Fitting a nanobody to a cAMP-binding domain

A surface that mixes greasy and charged side chains poses two problems at once. A binder has to shield the hydrophobic atoms from water while giving any charges it buries new partners. The target here, a Nitrosomonadales cAMP-binding domain of the CRP or protein kinase regulatory subunit type, offered such a site, with leucine, methionine and isoleucine on one helix and acidic residues nearby. All structures and outcomes below were predicted by a model, and none was tested experimentally.

Target sequence: MLPSHSPKQNRILAALPLEDYGRLFPYLELTSMPLGQTIYEPDSSITHVYFPTTSTVVPLYGVENGSSVQLSIIGNEGLTGISSLLGGDSTPSGVVVQCAGSGYRVKVNTLKKEFDSGGKLQHLVLRFTQALMTQTAQNAVCNRHHNIEQQLCRFLLMSQDRLSSDEMQMTHEQIAIMLGVRRESVTQAALKLQMIGAIQYSRGHITVVDREELENTVCECYTVVNNEYDRLLWNEPASDPAGNPAKPETSEELWPVT

Starting nanobody: QVQLVETGGGLVQAGGSLRLSCAASGSTSNIVGMGWFRQAPGKEREFVATINTRSGTTYYADSVKGRFTISRDNGKNMVYLQMHSLKPEDTAIYYCAALARSTSSGYLAIDYWGQGTQVTVSS

The predicted pose of the binder on its target:
Amino acid sequence: MLPSHSPKQNRILAALPLEDYGRLFPYLELTSMPLGQTIYEPDSSITHVYFPTTSTVVPLYGVENGSSVQLSIIGNEGLTGISSLLGGDSTPSGVVVQCAGSGYRVKVNTLKKEFDSGGKLQHLVLRFTQALMTQTAQNAVCNRHHNIEQQLCRFLLMSQDRLSSDEMQMTHEQIAIMLGVRRESVTQAALKLQMIGAIQYSRGHITVVDREELENTVCECYTVVNNEYDRLLWNEPASDPAGNPAKPETSEELWPVT
Amino acid sequence: QVQLVETGGGLVQAGGSLRLSCAASGSTSNIVGMGWFRQAPGKEREFVATINTRSGTTYYADSVKGRFTISRDNGKNMVYLQMHSLKPEDTAIYYCAALARSTSSGYLAIDYWGQGTQVTVSS
Repeated sequence: MLPSHSPKQNRILAALPLEDYGRLFPYLELTSMPLGQTIYEPDSSITHVYFPTTSTVVPLYGVENGSSVQLSIIGNEGLTGISSLLGGDSTPSGVVVQCAGSGYRVKVNTLKKEFDSGGKLQHLVLRFTQALMTQTAQNAVCNRHHNIEQQLCRFLLMSQDRLSSDEMQMTHEQIAIMLGVRRESVTQAALKLQMIGAIQYSRGHITVVDREELENTVCECYTVVNNEYDRLLWNEPASDPAGNPAKPETSEELWPVT
Repeated sequence: QVQLVETGGGLVQAGGSLRLSCAASGSTSNIVGMGWFRQAPGKEREFVATINTRSGTTYYADSVKGRFTISRDNGKNMVYLQMHSLKPEDTAIYYCAALARSTSSGYLAIDYWGQGTQVTVSS
């Protein structure tokens, strides 16, 4: 009822120095992101960039026969609408909400001004973009070469990492699209994961109840992607071997929480 | 090879109790989960309860929560299903199943099923 919500529940926004965050904060708009909402239509102009907080979104690539494919997931670790910052006004993929929740949005022109200044926002967005490219490529490899149980574990772990809840409102059809498999195959894999106590699955809901068991079952693809996000975004580069301190110019160091 | 043998089925009046047992024998080292499924006449096989053989974590179908308890013997390949407050809707063949992990790949498969034991709950 009174959920605590803040733009800093998005990890990109949270990583901004206080001064940079302060310039953006007045323009960040809390928005509800219900399941299945279209964030962007294919080939339409992008007017807002979205920073998920408790939701996840997926790019949706359609083909002529009316089916579509999803190869990546974006949650609180990132943003969508990046093409508007990188030089495109639109994208051939649509973007839809996969897991319902909330996020913050901002007008492209406002965010692009901050991005073009070459500061911390630009560095974070470009590093996120590199990590997202790795996720997309690795997921395509996984979907082709690994069994359904491994793919489902990867999907669930990546989703859980991006959500504040162990419960996900997702249908078998949505998971099947993300994995590139038939709905029946998702149902069979979920049954096996339930049998070992890793998840509890019922119509439209899946709950992770033993994350360690998912980690014991997943293929290497989860770790490859997770390590790339950590390397690019969340792990500070090591200090020089000679002990030279990194230049500490973030405003967060002036207001430590611990 | 792994064999699963269920025991403990039978006829019971509504509101009664039964305890099912499942013994796993043979090459059991790769078993990571065991559980119970049931199939009523004319219906699809459905999940009842499962237990992870390493961690002991348990999970139940909504239809049996609070009435059924799955457990296992410490250090043995025995799994039990304690059923209380039985209803006519619980009438089914109850199957023990074991889920094995392939060696280095980590793939899961339900490789082993018991022959089933009949539970009949009279009104």

Numbering is sequential along each chain, with no antibody scheme, and every residue mentioned from 147 upward belongs to the target. A script chose the mutations, and each variant was built on and compared with the best design so far.

R101Y, in the binder's CDR3 loop, was expected to hurt. The arginine had formed a salt bridge with target E213 and hydrogen bonds with T217 and the backbone of N216. Tyrosine could not supply that positive charge, a likely reason the variant had no reliable placement on the target.

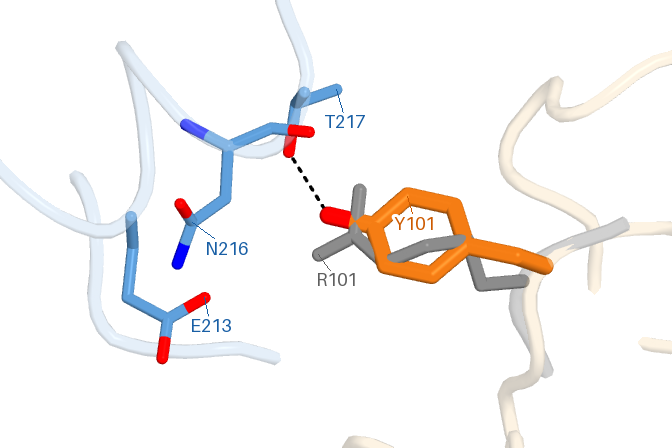
R101Y beside target E213, N216 and T217, with the old side chain gray, the new one orange and target residues blue. Throughout, dashed lines are the polar contacts of just the one model drawn; the description keeps to bonds found in a majority of the models.

A98H/L99N/R101H/S105G was also expected to hurt. Within CDR3, A98 had lacked a steady contact, but L99 had rested against target K192, M195 and I196, and the backbone of S105 had hydrogen-bonded to Q150. Losing both leucine and arginine plausibly mattered, though the new pose was too uncertain to interpret.

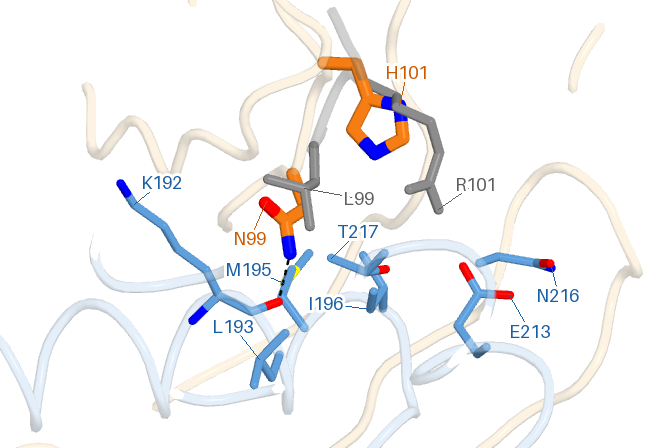
L99N and R101H among target K192, M195, I196, E213, N216 and T217.

The CDR1 pair V32A/G33A was expected to help, and it was carried forward. Shortening V32 nearly removed its contact with target I196, while the new methyl group at position 33 settled against that residue, which glycine had only grazed. Neither mutation was tried alone, so the credit belonged to the pair.

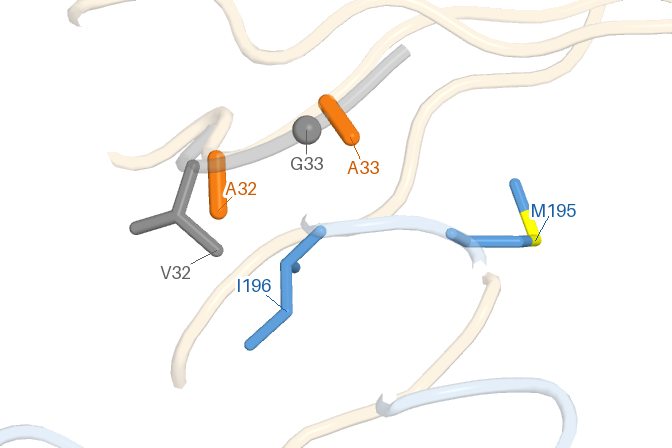
V32A and G33A next to target M195 and I196.

For T50Y/L99E/R101S/Y107T, the expected harm was large. T50 in CDR2 had touched target M195 and bonded to its backbone, and Y107 had leaned on N147. The variant also put an acid in place of leucine and removed the arginine that paired with E213. No dependable pose emerged to separate these effects.

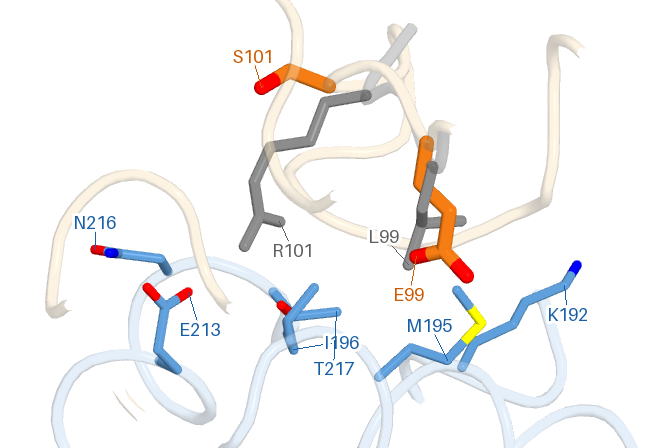
L99E and R101S, overlaid on the earlier pose, near target K192, M195, E213 and T217.

L99G alone was expected to hurt badly. Glycine had no side chain to replace the leucine's packing against target K192 and M195, and it may also have loosened CDR3. The model could no longer place the binder with confidence.

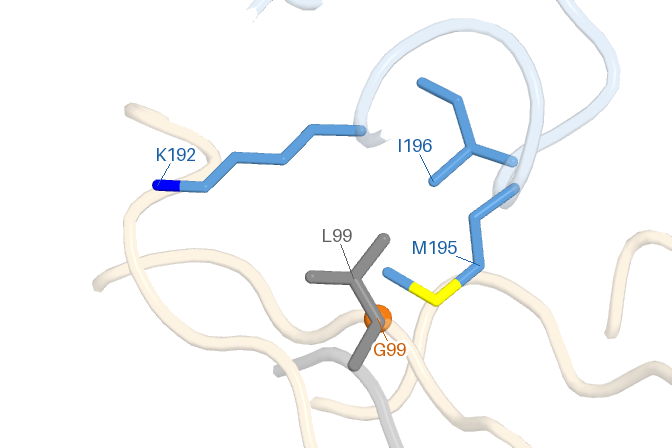
L99G facing target K192, M195 and I196.

T57Y, in CDR2, was expected to make little difference and was not kept. Where threonine had only brushed target G197, tyrosine lay against G197 and V209 and hydrogen-bonded to Q200. Binder L108 lost its packing against K192, however, which may have offset the gain.

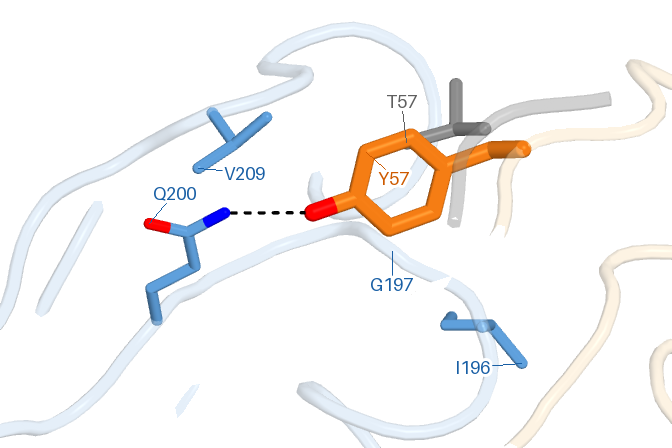
T57Y with target G197, Q200 and V209.

N52S, also in CDR2, was expected to help greatly and gave the new best design so far. Asparagine had hydrogen-bonded to target E213 and the backbone of I196, whereas serine simply nestled against I196. Binder T50 lost its hydrogen bond too, but R54 gained packing against E212, and T57 against G197. The smaller residue may have let the loop sit closer, outweighing the lost bonds.

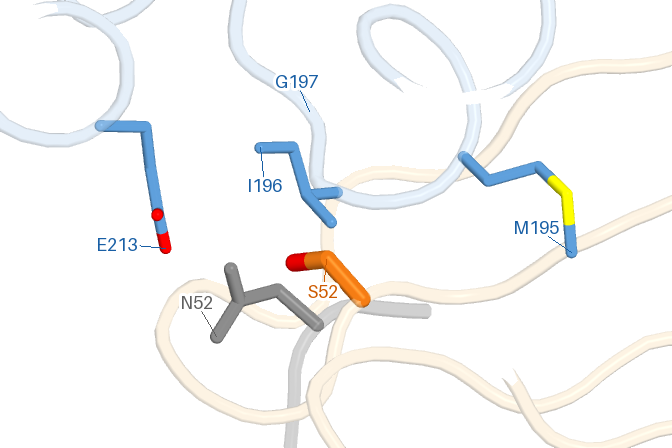
N52S near target M195, I196, G197 and E213.

L99V was expected neither to help nor to hurt, so leucine stayed. Valine kept the contact with target M195 and traded K192 for I196. Elsewhere, binder A32 gained contact with I196 and T50 regained its hydrogen bond, while Y107 lost its packing against Q150. Set beside L99G, this suggested that having a hydrophobic side chain mattered more than its exact shape.

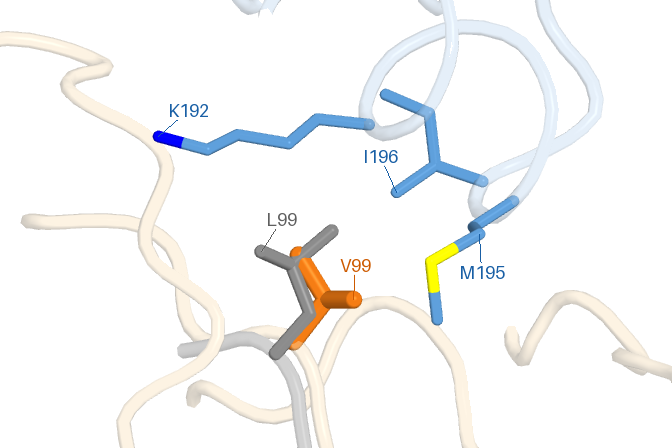
L99V against target K192, M195 and I196.

R54D/Y59H/R101T/L108I was expected to hurt severely. R54 had formed salt bridges with target D210, E212 and E213, so aspartate there probably met repulsion, just as R101T removed another positive charge. Y59 had contacted L191 and Q194, and L108 had touched K192, I196 and T217. Without a trustworthy pose, their replacements could not be assessed.

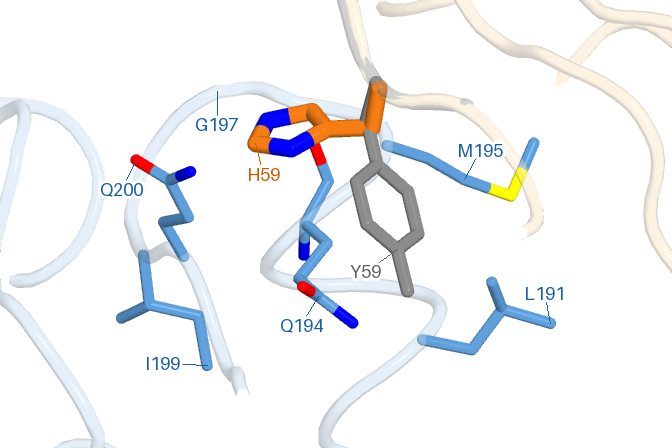
Y59H, overlaid on the earlier pose, with target L191, Q194 and Q200.

Substantial harm was likewise expected from T57N/L99G/R101K/I110L, whose placement was uncertain. T57 had contacted target G197, and I110 had contacted M195. Lysine kept the charge at position 101, though with fewer hydrogen-bonding options. Because L99G had been so damaging alone, the result said little about its companions.

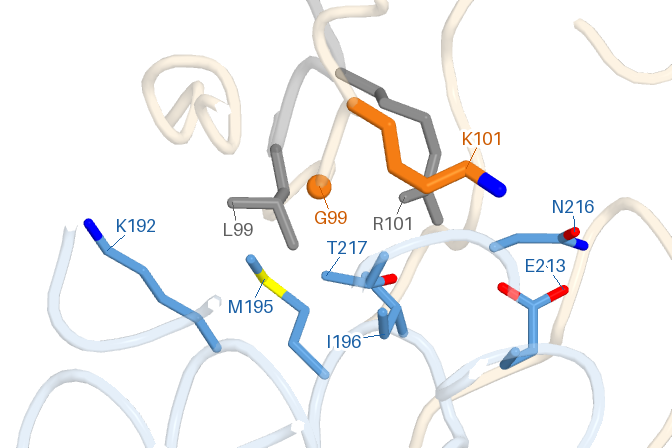
R101K and L99G near target K192, M195, E213 and T217.

T57I/S105T/A109S/I110L was expected to help, and all four mutations were kept. I57 retained the contact with target G197 and reached V209, a natural partner for a hydrophobic side chain. Positions 105 and 109 still only skimmed Q150 and K192, and L110 sat against M195 as isoleucine had. Position 57 showed the clearest change, but its contribution was not isolated.

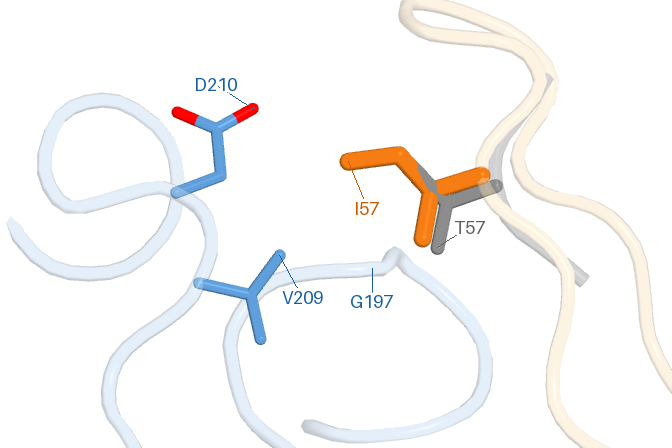
T57I alongside target G197, V209 and D210.

No real change was expected from S55F, in CDR2, and it was left out. Serine had scarcely reached target I196 and D210, while phenylalanine pressed against D210, an acid with little to offer a greasy ring. Binder L99 and R101 gained packing against I196 and N216 respectively, and Y107 lost its contact with N147.

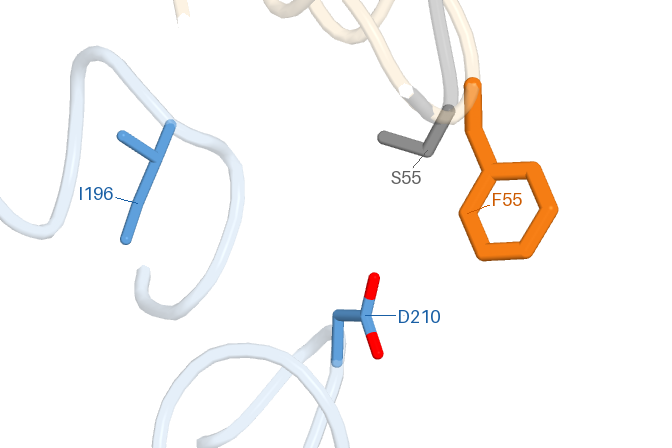
S55F beside target I196 and D210.

A33L/R54S was expected to hurt a great deal, and it yielded no convincing pose. Leucine may have been too bulky where alanine had fitted against target M195 and I196, and serine could not replace the arginine's salt bridges. Either mutation could have been responsible.

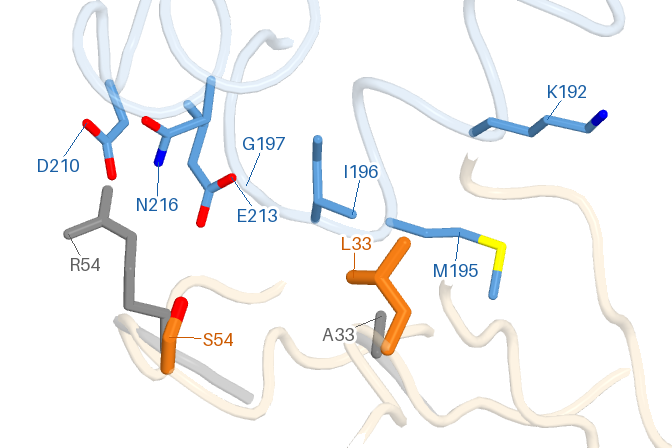
A33L and R54S, overlaid on the earlier pose, with target M195, I196, D210 and E213.

With T50L/S55R, the expected damage was again large. L50 still touched target M195, and R55 lay against V209 and D210 without forming a salt bridge. The binder shifted, gaining contacts through A32 and Y59 but losing those of A33 with M195 and I196 and of framework F37 with L191. The added bulk may have unseated it from the hydrophobic patch.

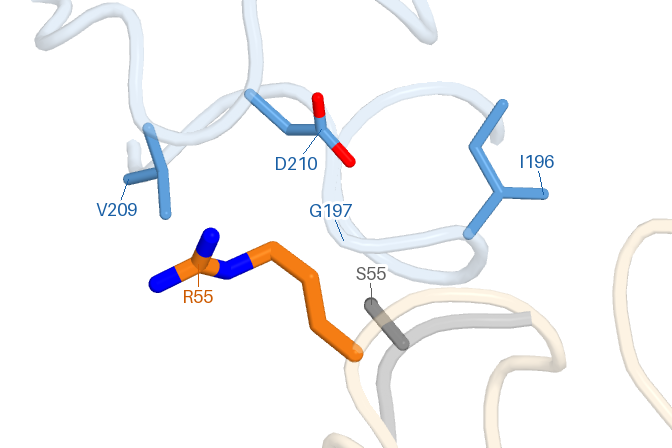
S55R near target I196, G197, V209 and D210.

The best design overall carried V32A/G33A/N52S/T57I/S105T/A109S/I110L. Together these mutations were expected to help greatly relative to the start, and the predicted interface was moderately confident.

Final sequence: QVQLVETGGGLVQAGGSLRLSCAASGSTSNIAAMGWFRQAPGKEREFVATISTRSGITYYADSVKGRFTISRDNGKNMVYLQMHSLKPEDTAIYYCAALARSTSTGYLSLDYWGQGTQVTVSS

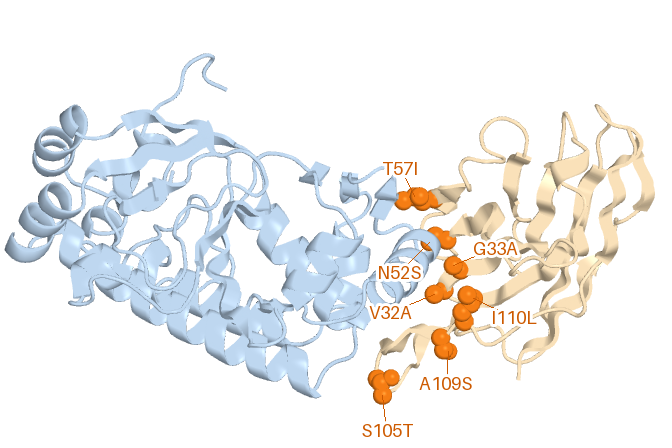
The final complex, with the target pale blue, the binder pale orange and side chains that differ from the start as orange spheres.

The predictions favored a binder that covered target L191, M195 and I196 with hydrophobic side chains: F37 and F47 from the framework, leucine or valine at 99, and L108 and L110 in CDR3. They preferred small residues against I196, most clearly serine at 52 and, as part of a pair, alanine at 33. Arginines at 54 and 101 met the target's acidic cluster of D210, E212 and E213, although only 101 was changed alone. I57, Y59 and Y107 completed the interface.

The changes to avoid were glycine at 99, replacement of either arginine and, on the weaker evidence of combined mutations, extra bulk at 33 or 50. Aromatic rings at 55 or 57 made new contacts but brought no predicted benefit.